The binder covered a largely helical patch on the bacterial aminoacrylate peracid reductase RutC, where alanines and a leucine formed a nonpolar surface bordered by arginines and a glutamate. All structures were computed, so every effect on binding described here is a prediction rather than a measurement.

The target sequence was: MTRQSIYADGFSHKNPIPAACRAGNMLYSGSIQGTDPATGAYGDSLERQCELMFDHVRRIVEAGGGSLAHIAKMTVWMRDRTQRAALNAVWLRAFPDPADRPARHTMQADLDGDKLIECDFVAVLD

The starting design, a 91-residue minibinder, was: GEVKLVAEIDVPPADAKKVVAALRKLAATFDDPDISAQFWVDPEGVPVDPDDPEKGGIYSVELADKKNPRNFTLIAFDGLTGKLEIYEARD

Here is the predicted structure of the unmutated complex.
Amino acid sequence: MTRQSIYADGFSHKNPIPAACRAGNMLYSGSIQGTDPATGAYGDSLERQCELMFDHVRRIVEAGGGSLAHIAKMTVWMRDRTQRAALNAVWLRAFPDPADRPARHTMQADLDGDKLIECDFVAVLD
Amino acid sequence: GEVKLVAEIDVPPADAKKVVAALRKLAATFDDPDISAQFWVDPEGVPVDPDDPEKGGIYSVELADKKNPRNFTLIAFDGLTGKLEIYEARD
């Protein structure tokens, strides 16, 4: 099994880690946050961070050779899990067909600084 | 972006049961051939009681364009916090 590090334009970690790792037909993302792709600043609201985070998800899975349709599972961490409606809005936009949605697990977490939400995903390619 | 929070309303506890009933009725009676309507409740690990929504749960209705379900209205009521939110998504 060969491992390939995936990097995407407009998204980077502060630590020396890739945006995702591809192993065979599996793609595993690192953590993904709601940051502006030009500045790296967090969006100024949960709604904006959700939008930015999902844009990064799309870009990262595409950089790994897939699309949103290949995502099999998404894990989400929220500072305030009671605000899941904002998450659901971008989720329904990304996965509008109820017969064709990934699994999702949403948890509450102490997120640092201005981070209100983050996620990772697993995609099954090809 | 293309998803916008268009309303955020603090529902008094006295009105919570009526809001849940209205959301359930909206989805059950919505009759537009171009729109799908779906109601669901996210229990978030607690027993959900629609007669006492203050115990928890998020009560949601999605009204989606059948031809382009990326276009929708989402109405969500959080029973614990009393917050009612309306999101719109369009191309």

Binder residues Phe72, Leu74 and Tyr87 lay across the target helix between Ala85 and Arg93. On one side, binder Asp42 and Glu44 paired with target Arg84; on the other, several binder loop residues gathered around target Arg93.

The first mutant changed binder arginine 70 to glutamate. This loop arginine had rested against target Arg93 and Pro96, hydrogen bonding with Arg93 despite their like charges. The mutant seemed, in the model, to bind less strongly than the starting design, which remained the current lead. No reliable pose emerged, so the failure of an apparently complementary charge went unexplained.

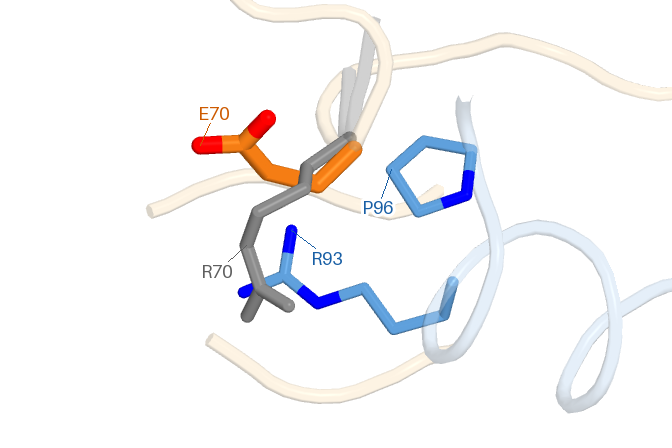
Arginine 70 to glutamate is shown with the old side chain in gray, the new one in orange, and target Arg93 and Pro96 in blue. Only one of the repeated predictions is pictured each time, with dashes for its possible hydrogen bonds; only those that persist from model to model count as bonds in the text.

Aspartate 91 to tyrosine altered the binder's C-terminal residue, which had formed a salt bridge with target Arg93. This mutant was expected to bind far less tightly than the current lead and was discarded. Its placement was uncertain, but losing the charge pair was a plausible cause.

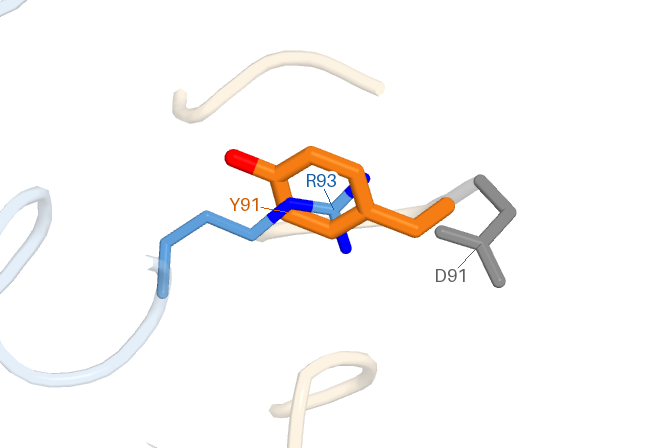
Aspartate 91 to tyrosine is shown near target Arg93, with the mutant laid onto the earlier pose.

Glycine 45 to aspartate added a side chain at a binder loop position with no consistent target contact. According to the model, it probably enhanced recognition, and the mutant became the current lead. Asp45 formed a salt bridge with target Arg81, suggesting that this basic edge of the site had room for another acidic partner.

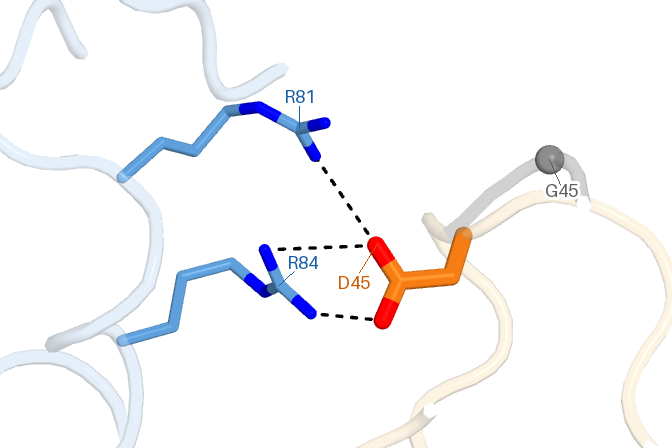
Glycine 45 to aspartate is shown near target Arg81 and Arg84, with the old binder laid onto the new pose.

Glycine 1 to isoleucine changed the binder's N-terminus, whose backbone hydrogen bonded to target Arg93 in the current lead. In a word, the prediction was worse, and the glycine stayed. Ile1 lay against target Arg93 and Ala94, its backbone bonded to target Asp55, and the backbone of binder Val3 reached target Glu51. These added contacts did not account for the decline.

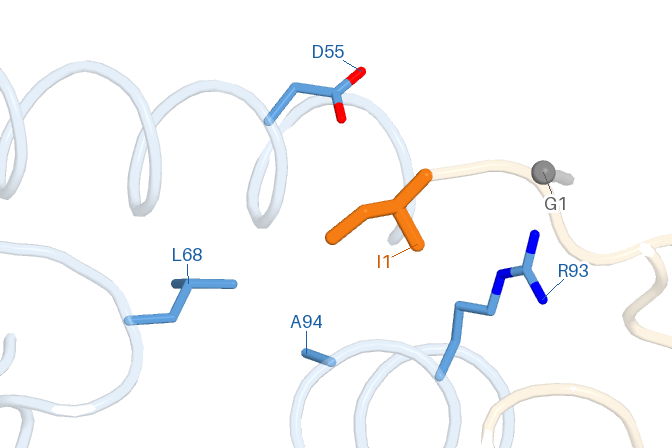
Glycine 1 to isoleucine is shown near target Asp55, Leu68, Arg93 and Ala94, with the old binder laid onto the new pose.

Leucine 5 to histidine and glutamate 85 to lysine were introduced together on the binder's strands. Leu5 had touched target Glu47, and Glu85 had held a like charge near it. In the calculations, the pair appeared to boost binding, and both mutations were carried forward. His5 kept the contact with target Glu47 and added a hydrogen bond, Lys85 bonded to target Gln83, and binder Tyr87 gained contact with Glu47. Relief of repulsion and better polar pairing were both plausible, but their contributions could not be separated.

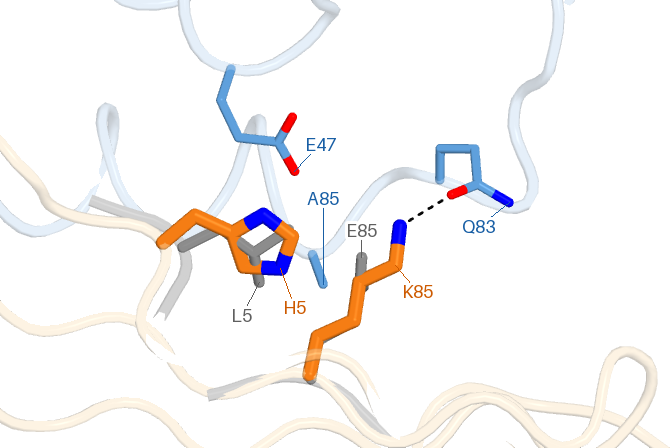
Leucine 5 to histidine and glutamate 85 to lysine are shown with target Glu47, Gln83 and Ala85.

Another mutant combined glutamate 44 to aspartate with glutamate 62 to phenylalanine. The binder's loop residue Glu44 had paired with target Arg84, while its strand residue Glu62 had leaned on target Leu92. Predicted binding seemed weaker than that of the current lead, so neither was kept. Asp44 bridged target Arg81 and Arg84, and binder Phe62 and Trp40 both met Leu92, but binder Arg70 lost contact with target Pro96. That loss may have mattered, although neither mutation could be singled out.

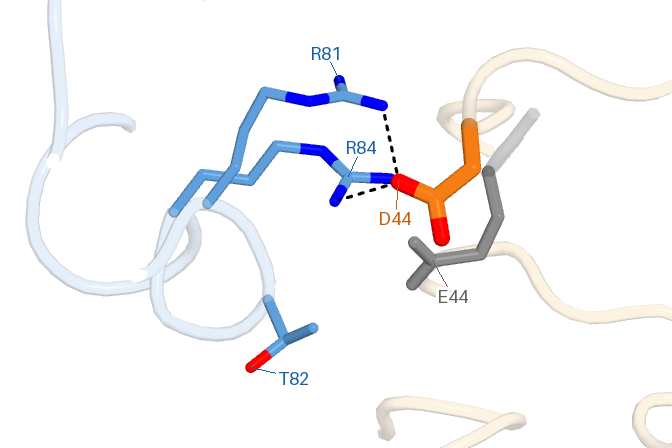
Glutamate 44 to aspartate is shown with target Arg81, Thr82 and Arg84.

Glutamate 2 to tyrosine replaced a binder loop residue that only grazed target Glu51. The mutant was expected to bind much less tightly than the current lead and was dropped. It could not be placed with confidence, and so slight an original contact offered little explanation.

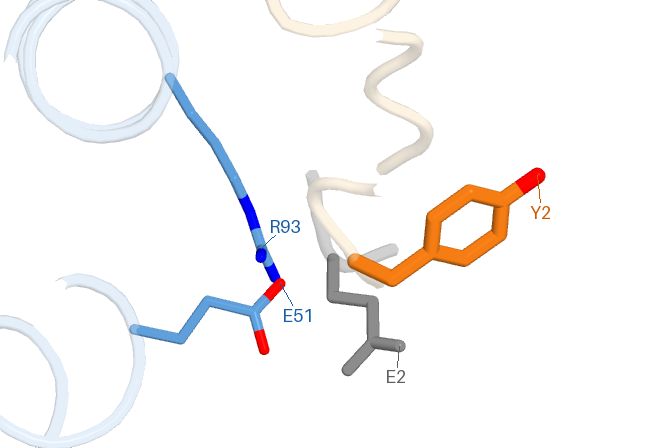
Glutamate 2 to tyrosine is shown with target Glu51 and Arg93.

Lysine 85 to arginine was paired with tyrosine 87 to histidine on the same binder strand. Lys85 had hydrogen bonded to target Gln83; Tyr87 had bonded to target Glu47 and covered it along with Ala85, Ala86 and Ala89. The model indicated that the pair probably impaired recognition severely, and it was rejected. His87 retained those partners, while Arg85 touched Gln83 and bonded to the backbone of target Thr82, which binder Thr81 also met. Binder Val3 and Ala89, however, lost contact with target Arg93, hinting at a shift across the interface.

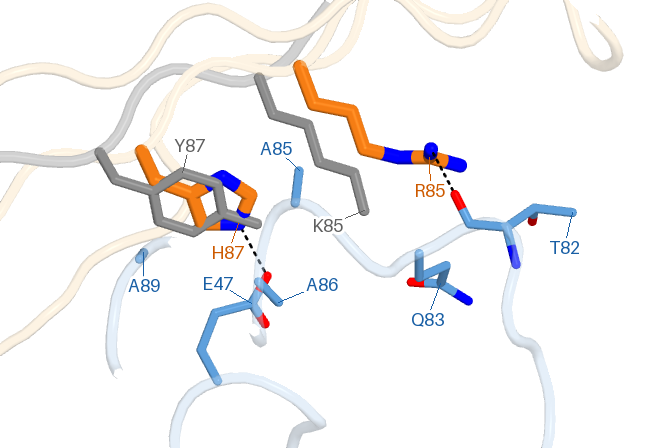
Lysine 85 to arginine and tyrosine 87 to histidine are shown with target Glu47, Thr82, Gln83, Ala85, Ala86 and Ala89.

Arginine 70 to tyrosine and arginine 90 to glutamate changed two binder loop positions. Arg70 had engaged target Arg93 and Pro96, whereas Arg90 had only brushed Arg93. The computed verdict was much worse, leaving the current lead unchanged. Tyr70 kept the packing and the hydrogen bond from its own backbone, but not the bond to the target's backbone. Binder Asn71 and Ala89 also lost their hold on Arg93, so disruption of this network was a likely cause.

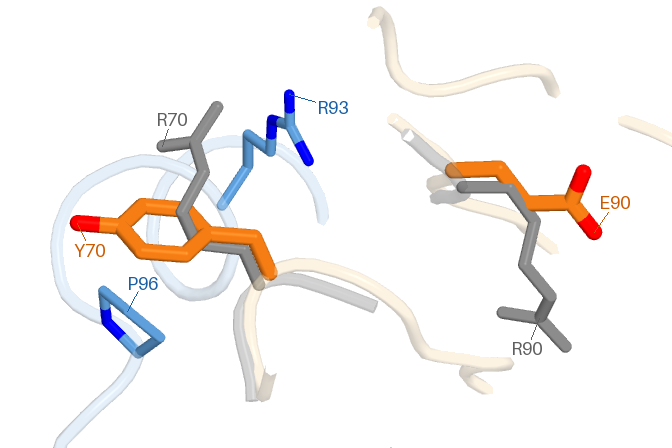
Arginine 70 to tyrosine and arginine 90 to glutamate are shown with target Arg93 and Pro96.

Aspartate 78 to histidine altered a binder strand residue that scarcely reached target Thr82. The mutation appeared neutral in the calculations and was not adopted. His78 settled against Thr82, but this peripheral contact apparently added little.

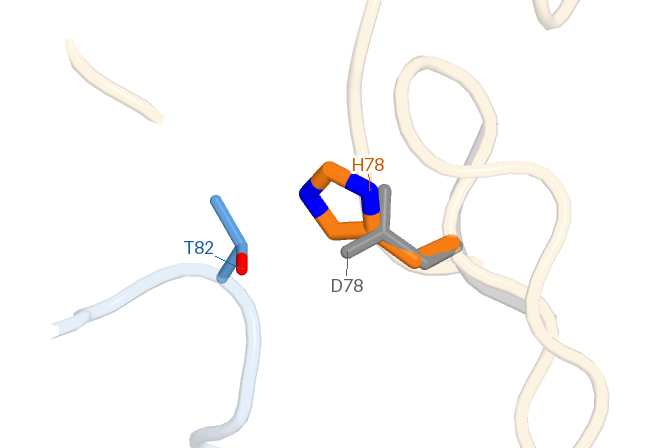
Aspartate 78 to histidine is shown with target Thr82.

Tyrosine 87 to histidine was then tested alone, replacing the binder ring that spanned target Glu47, Ala85, Ala86 and Ala89. Modelled binding seemed far weaker than that of the current lead, and tyrosine was retained. His87 still hydrogen bonded to Glu47 but lay against only target Ala85 and Ala89. The smaller, more polar ring probably covered this surface less well, and it caused a large loss without any change at binder position 85.

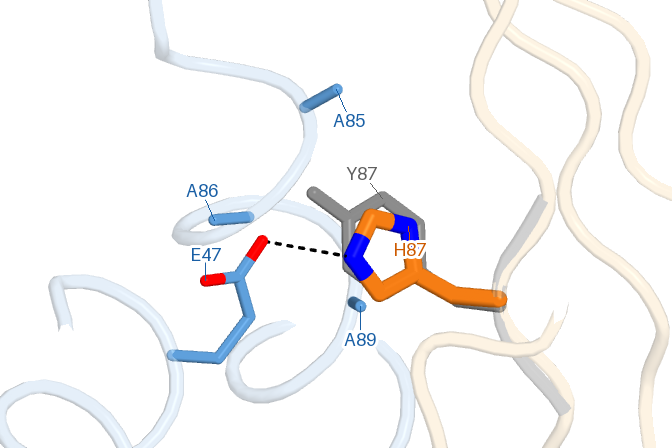
Tyrosine 87 to histidine is shown with target Glu47, Ala85, Ala86 and Ala89.

Phenylalanine 72 to serine changed a binder strand residue nestled against target Ala89, Leu92 and Arg93. This mutant was predicted to bind far less tightly than the current lead and was set aside. No dependable pose was obtained, but a small polar side chain presumably could not replace the ring's nonpolar packing.

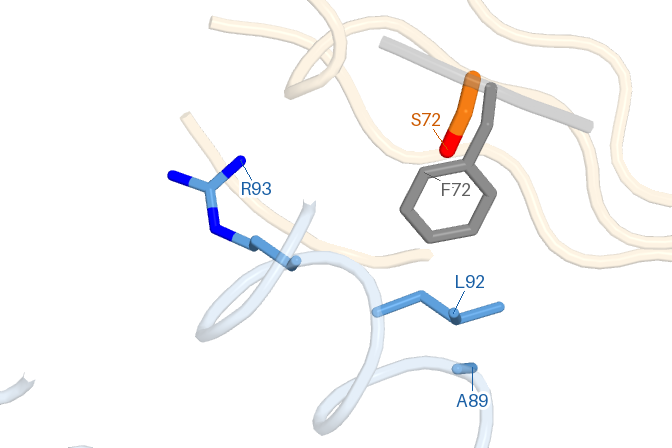
Phenylalanine 72 to serine is shown with target Ala89, Leu92 and Arg93.

Aspartate 78 to glutamine revisited the binder residue at the fringe of target Thr82. By the model's estimate, it probably improved recognition, and this mutant became the current lead. Gln78 lay against target Gln83 and Ala85 and hydrogen bonded to the Ala85 backbone. Binder Leu80 gained contact with Thr82, although binder Phe72 lost target Ala89 and binder Lys85 lost its bond to Gln83. The flexible amide may have helped by reaching a backbone partner that neither aspartate nor histidine had engaged.

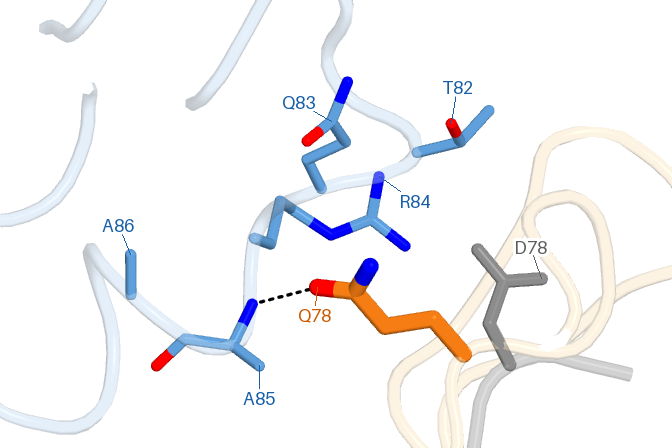
Aspartate 78 to glutamine is shown with target residues Thr82 through Ala86.

Tyrosine 87 to alanine shortened the binder side chain that bonded to target Glu47 and covered the helix's alanines. Put in one word, the prediction was worse, and the mutation was not kept. Ala87 made only glancing contact with target Ala89. Like the histidine result, this suggested a need for broad coverage, although the contacts did not explain why histidine had cost more against the earlier lead.

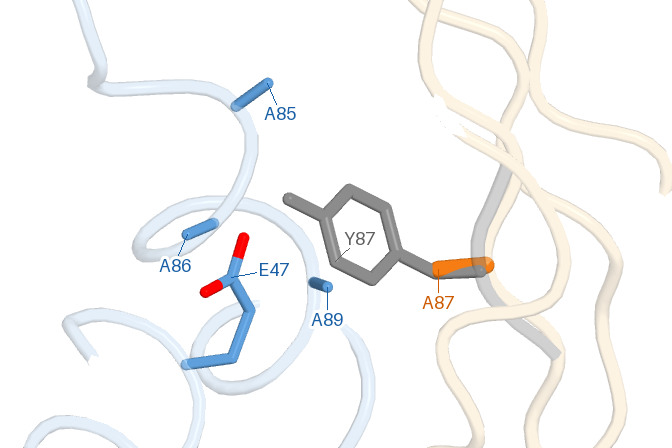
Tyrosine 87 to alanine is shown with target Glu47, Ala85, Ala86 and Ala89.

Arginine 70 to aspartate returned to the binder loop residue that held target Arg93 and Pro96. It appeared to compromise computed binding and was discarded. Asp70 formed a salt bridge with Arg93 and kept its own backbone bond and the Pro96 contact. However, it neither packed against Arg93 nor bonded to that residue's backbone, and binder Asn71 lost its hydrogen bond. As with glutamate, an opposite charge seemed a poor substitute for arginine's reach and hydrogen bonding.

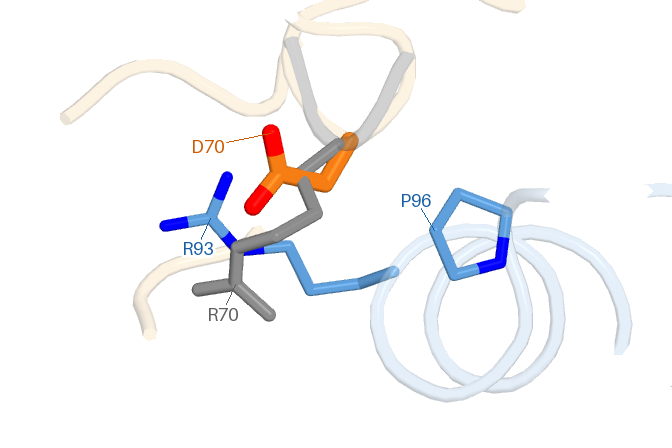
Arginine 70 to aspartate is shown with target Arg93 and Pro96.

Glutamate 62 to arginine reversed the charge of the binder residue resting on target Leu92. In the model, it probably impaired recognition greatly, so the current lead stood. The pose was unresolved, leaving repulsion from the arginine-rich target as only a possible explanation.

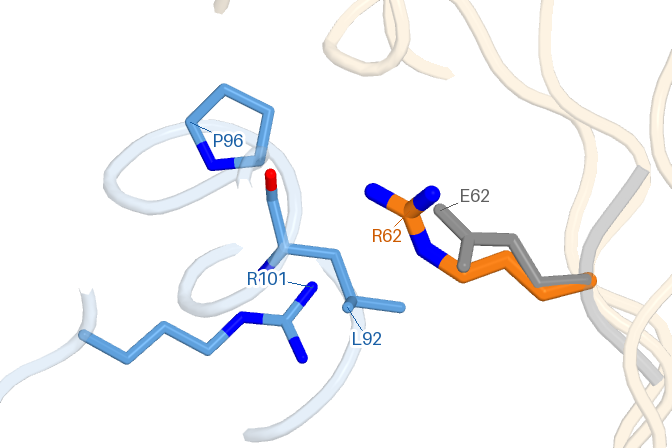
Glutamate 62 to arginine is shown near target Leu92, Pro96 and Arg101, with the mutant laid onto the earlier pose.

Arginine 90 to glutamate was tested alone, at the binder position that skimmed target Arg93. The predicted effect was, in short, neutral, and arginine remained. Glu90 was similarly marginal, and binder Ala89 lost contact with Arg93. This pointed to tyrosine 70 as the likelier source of the earlier double mutant's decline, although the lead had since changed.

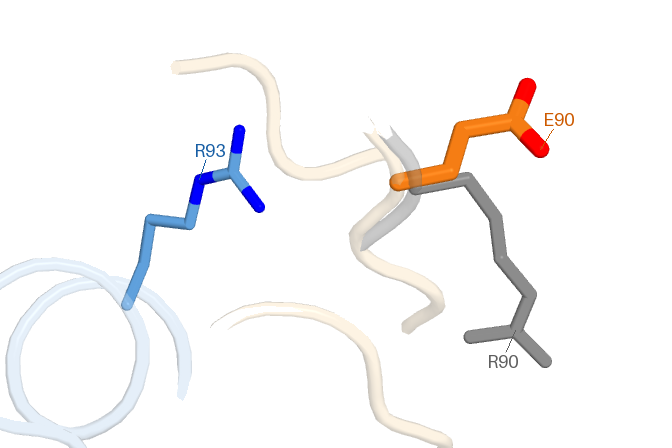
Arginine 90 to glutamate is shown with target Arg93.

Alanine 89 to glutamine lengthened a binder strand residue that sat against target Arg93. The calculations suggested that it sharply compromised binding, and it was rejected. Gln89 still touched Arg93, and binder Gly1 and Glu2 gained contacts, including a salt bridge from Glu2 to target Arg48. Binder Arg70, however, lost its packing on Arg93 and the bond from its own backbone, suggesting that the larger side chain had disturbed this arrangement.

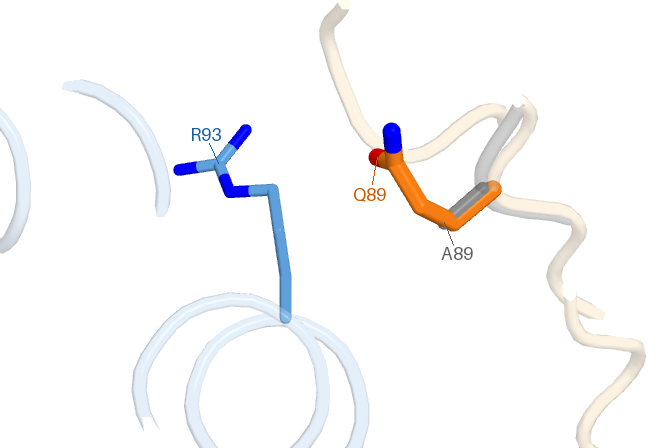
Binder alanine 89 to glutamine is shown with target Arg93.

The best design therefore carried leucine 5 to histidine, glycine 45 to aspartate, aspartate 78 to glutamine and glutamate 85 to lysine. It was predicted to bind far better than the starting design, with a confidently modelled interface.

Its sequence was: GEVKHVAEIDVPPADAKKVVAALRKLAATFDDPDISAQFWVDPEDVPVDPDDPEKGGIYSVELADKKNPRNFTLIAFQGLTGKLKIYEARD

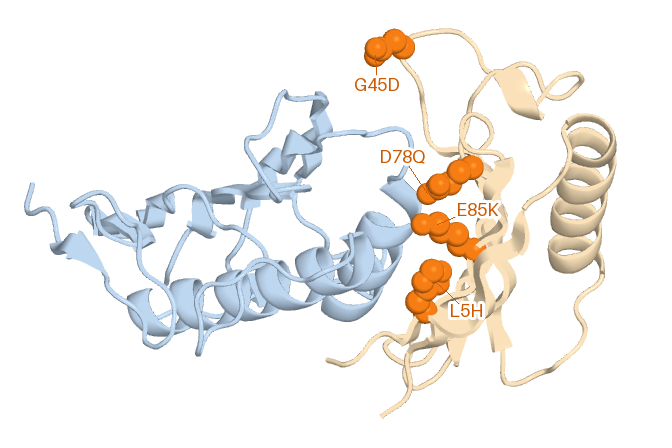
The final complex is shown with the target in pale blue, the binder in pale orange and the mutated side chains as orange spheres.

Overall, the predictions favored large, mostly nonpolar side chains over the target helix: binder Phe72 against Leu92 and Arg93, and Tyr87 over the alanines, with the untested Leu74 alongside. At the edges, they favored acidic binder residues 42, 44 and 45 facing target Arg81 and Arg84, and a glutamine at 78 reaching the target backbone. Near target Glu47 they preferred the combination of binder His5 and Lys85, the latter forming a salt bridge in the final model.

Target Arg93 was best served by the existing arrangement of binder Arg70, Asn71, a small Ala89 and an acidic Asp91. The predictions argued against shrinking the binder's aromatic residues 72 and 87, enlarging residue 89, putting tyrosine at 2 or 91, or placing arginine at 62. They also discouraged replacing Arg70 on the basis of charge alone, since a new salt bridge did not appear to repay the packing and hydrogen bonds given up.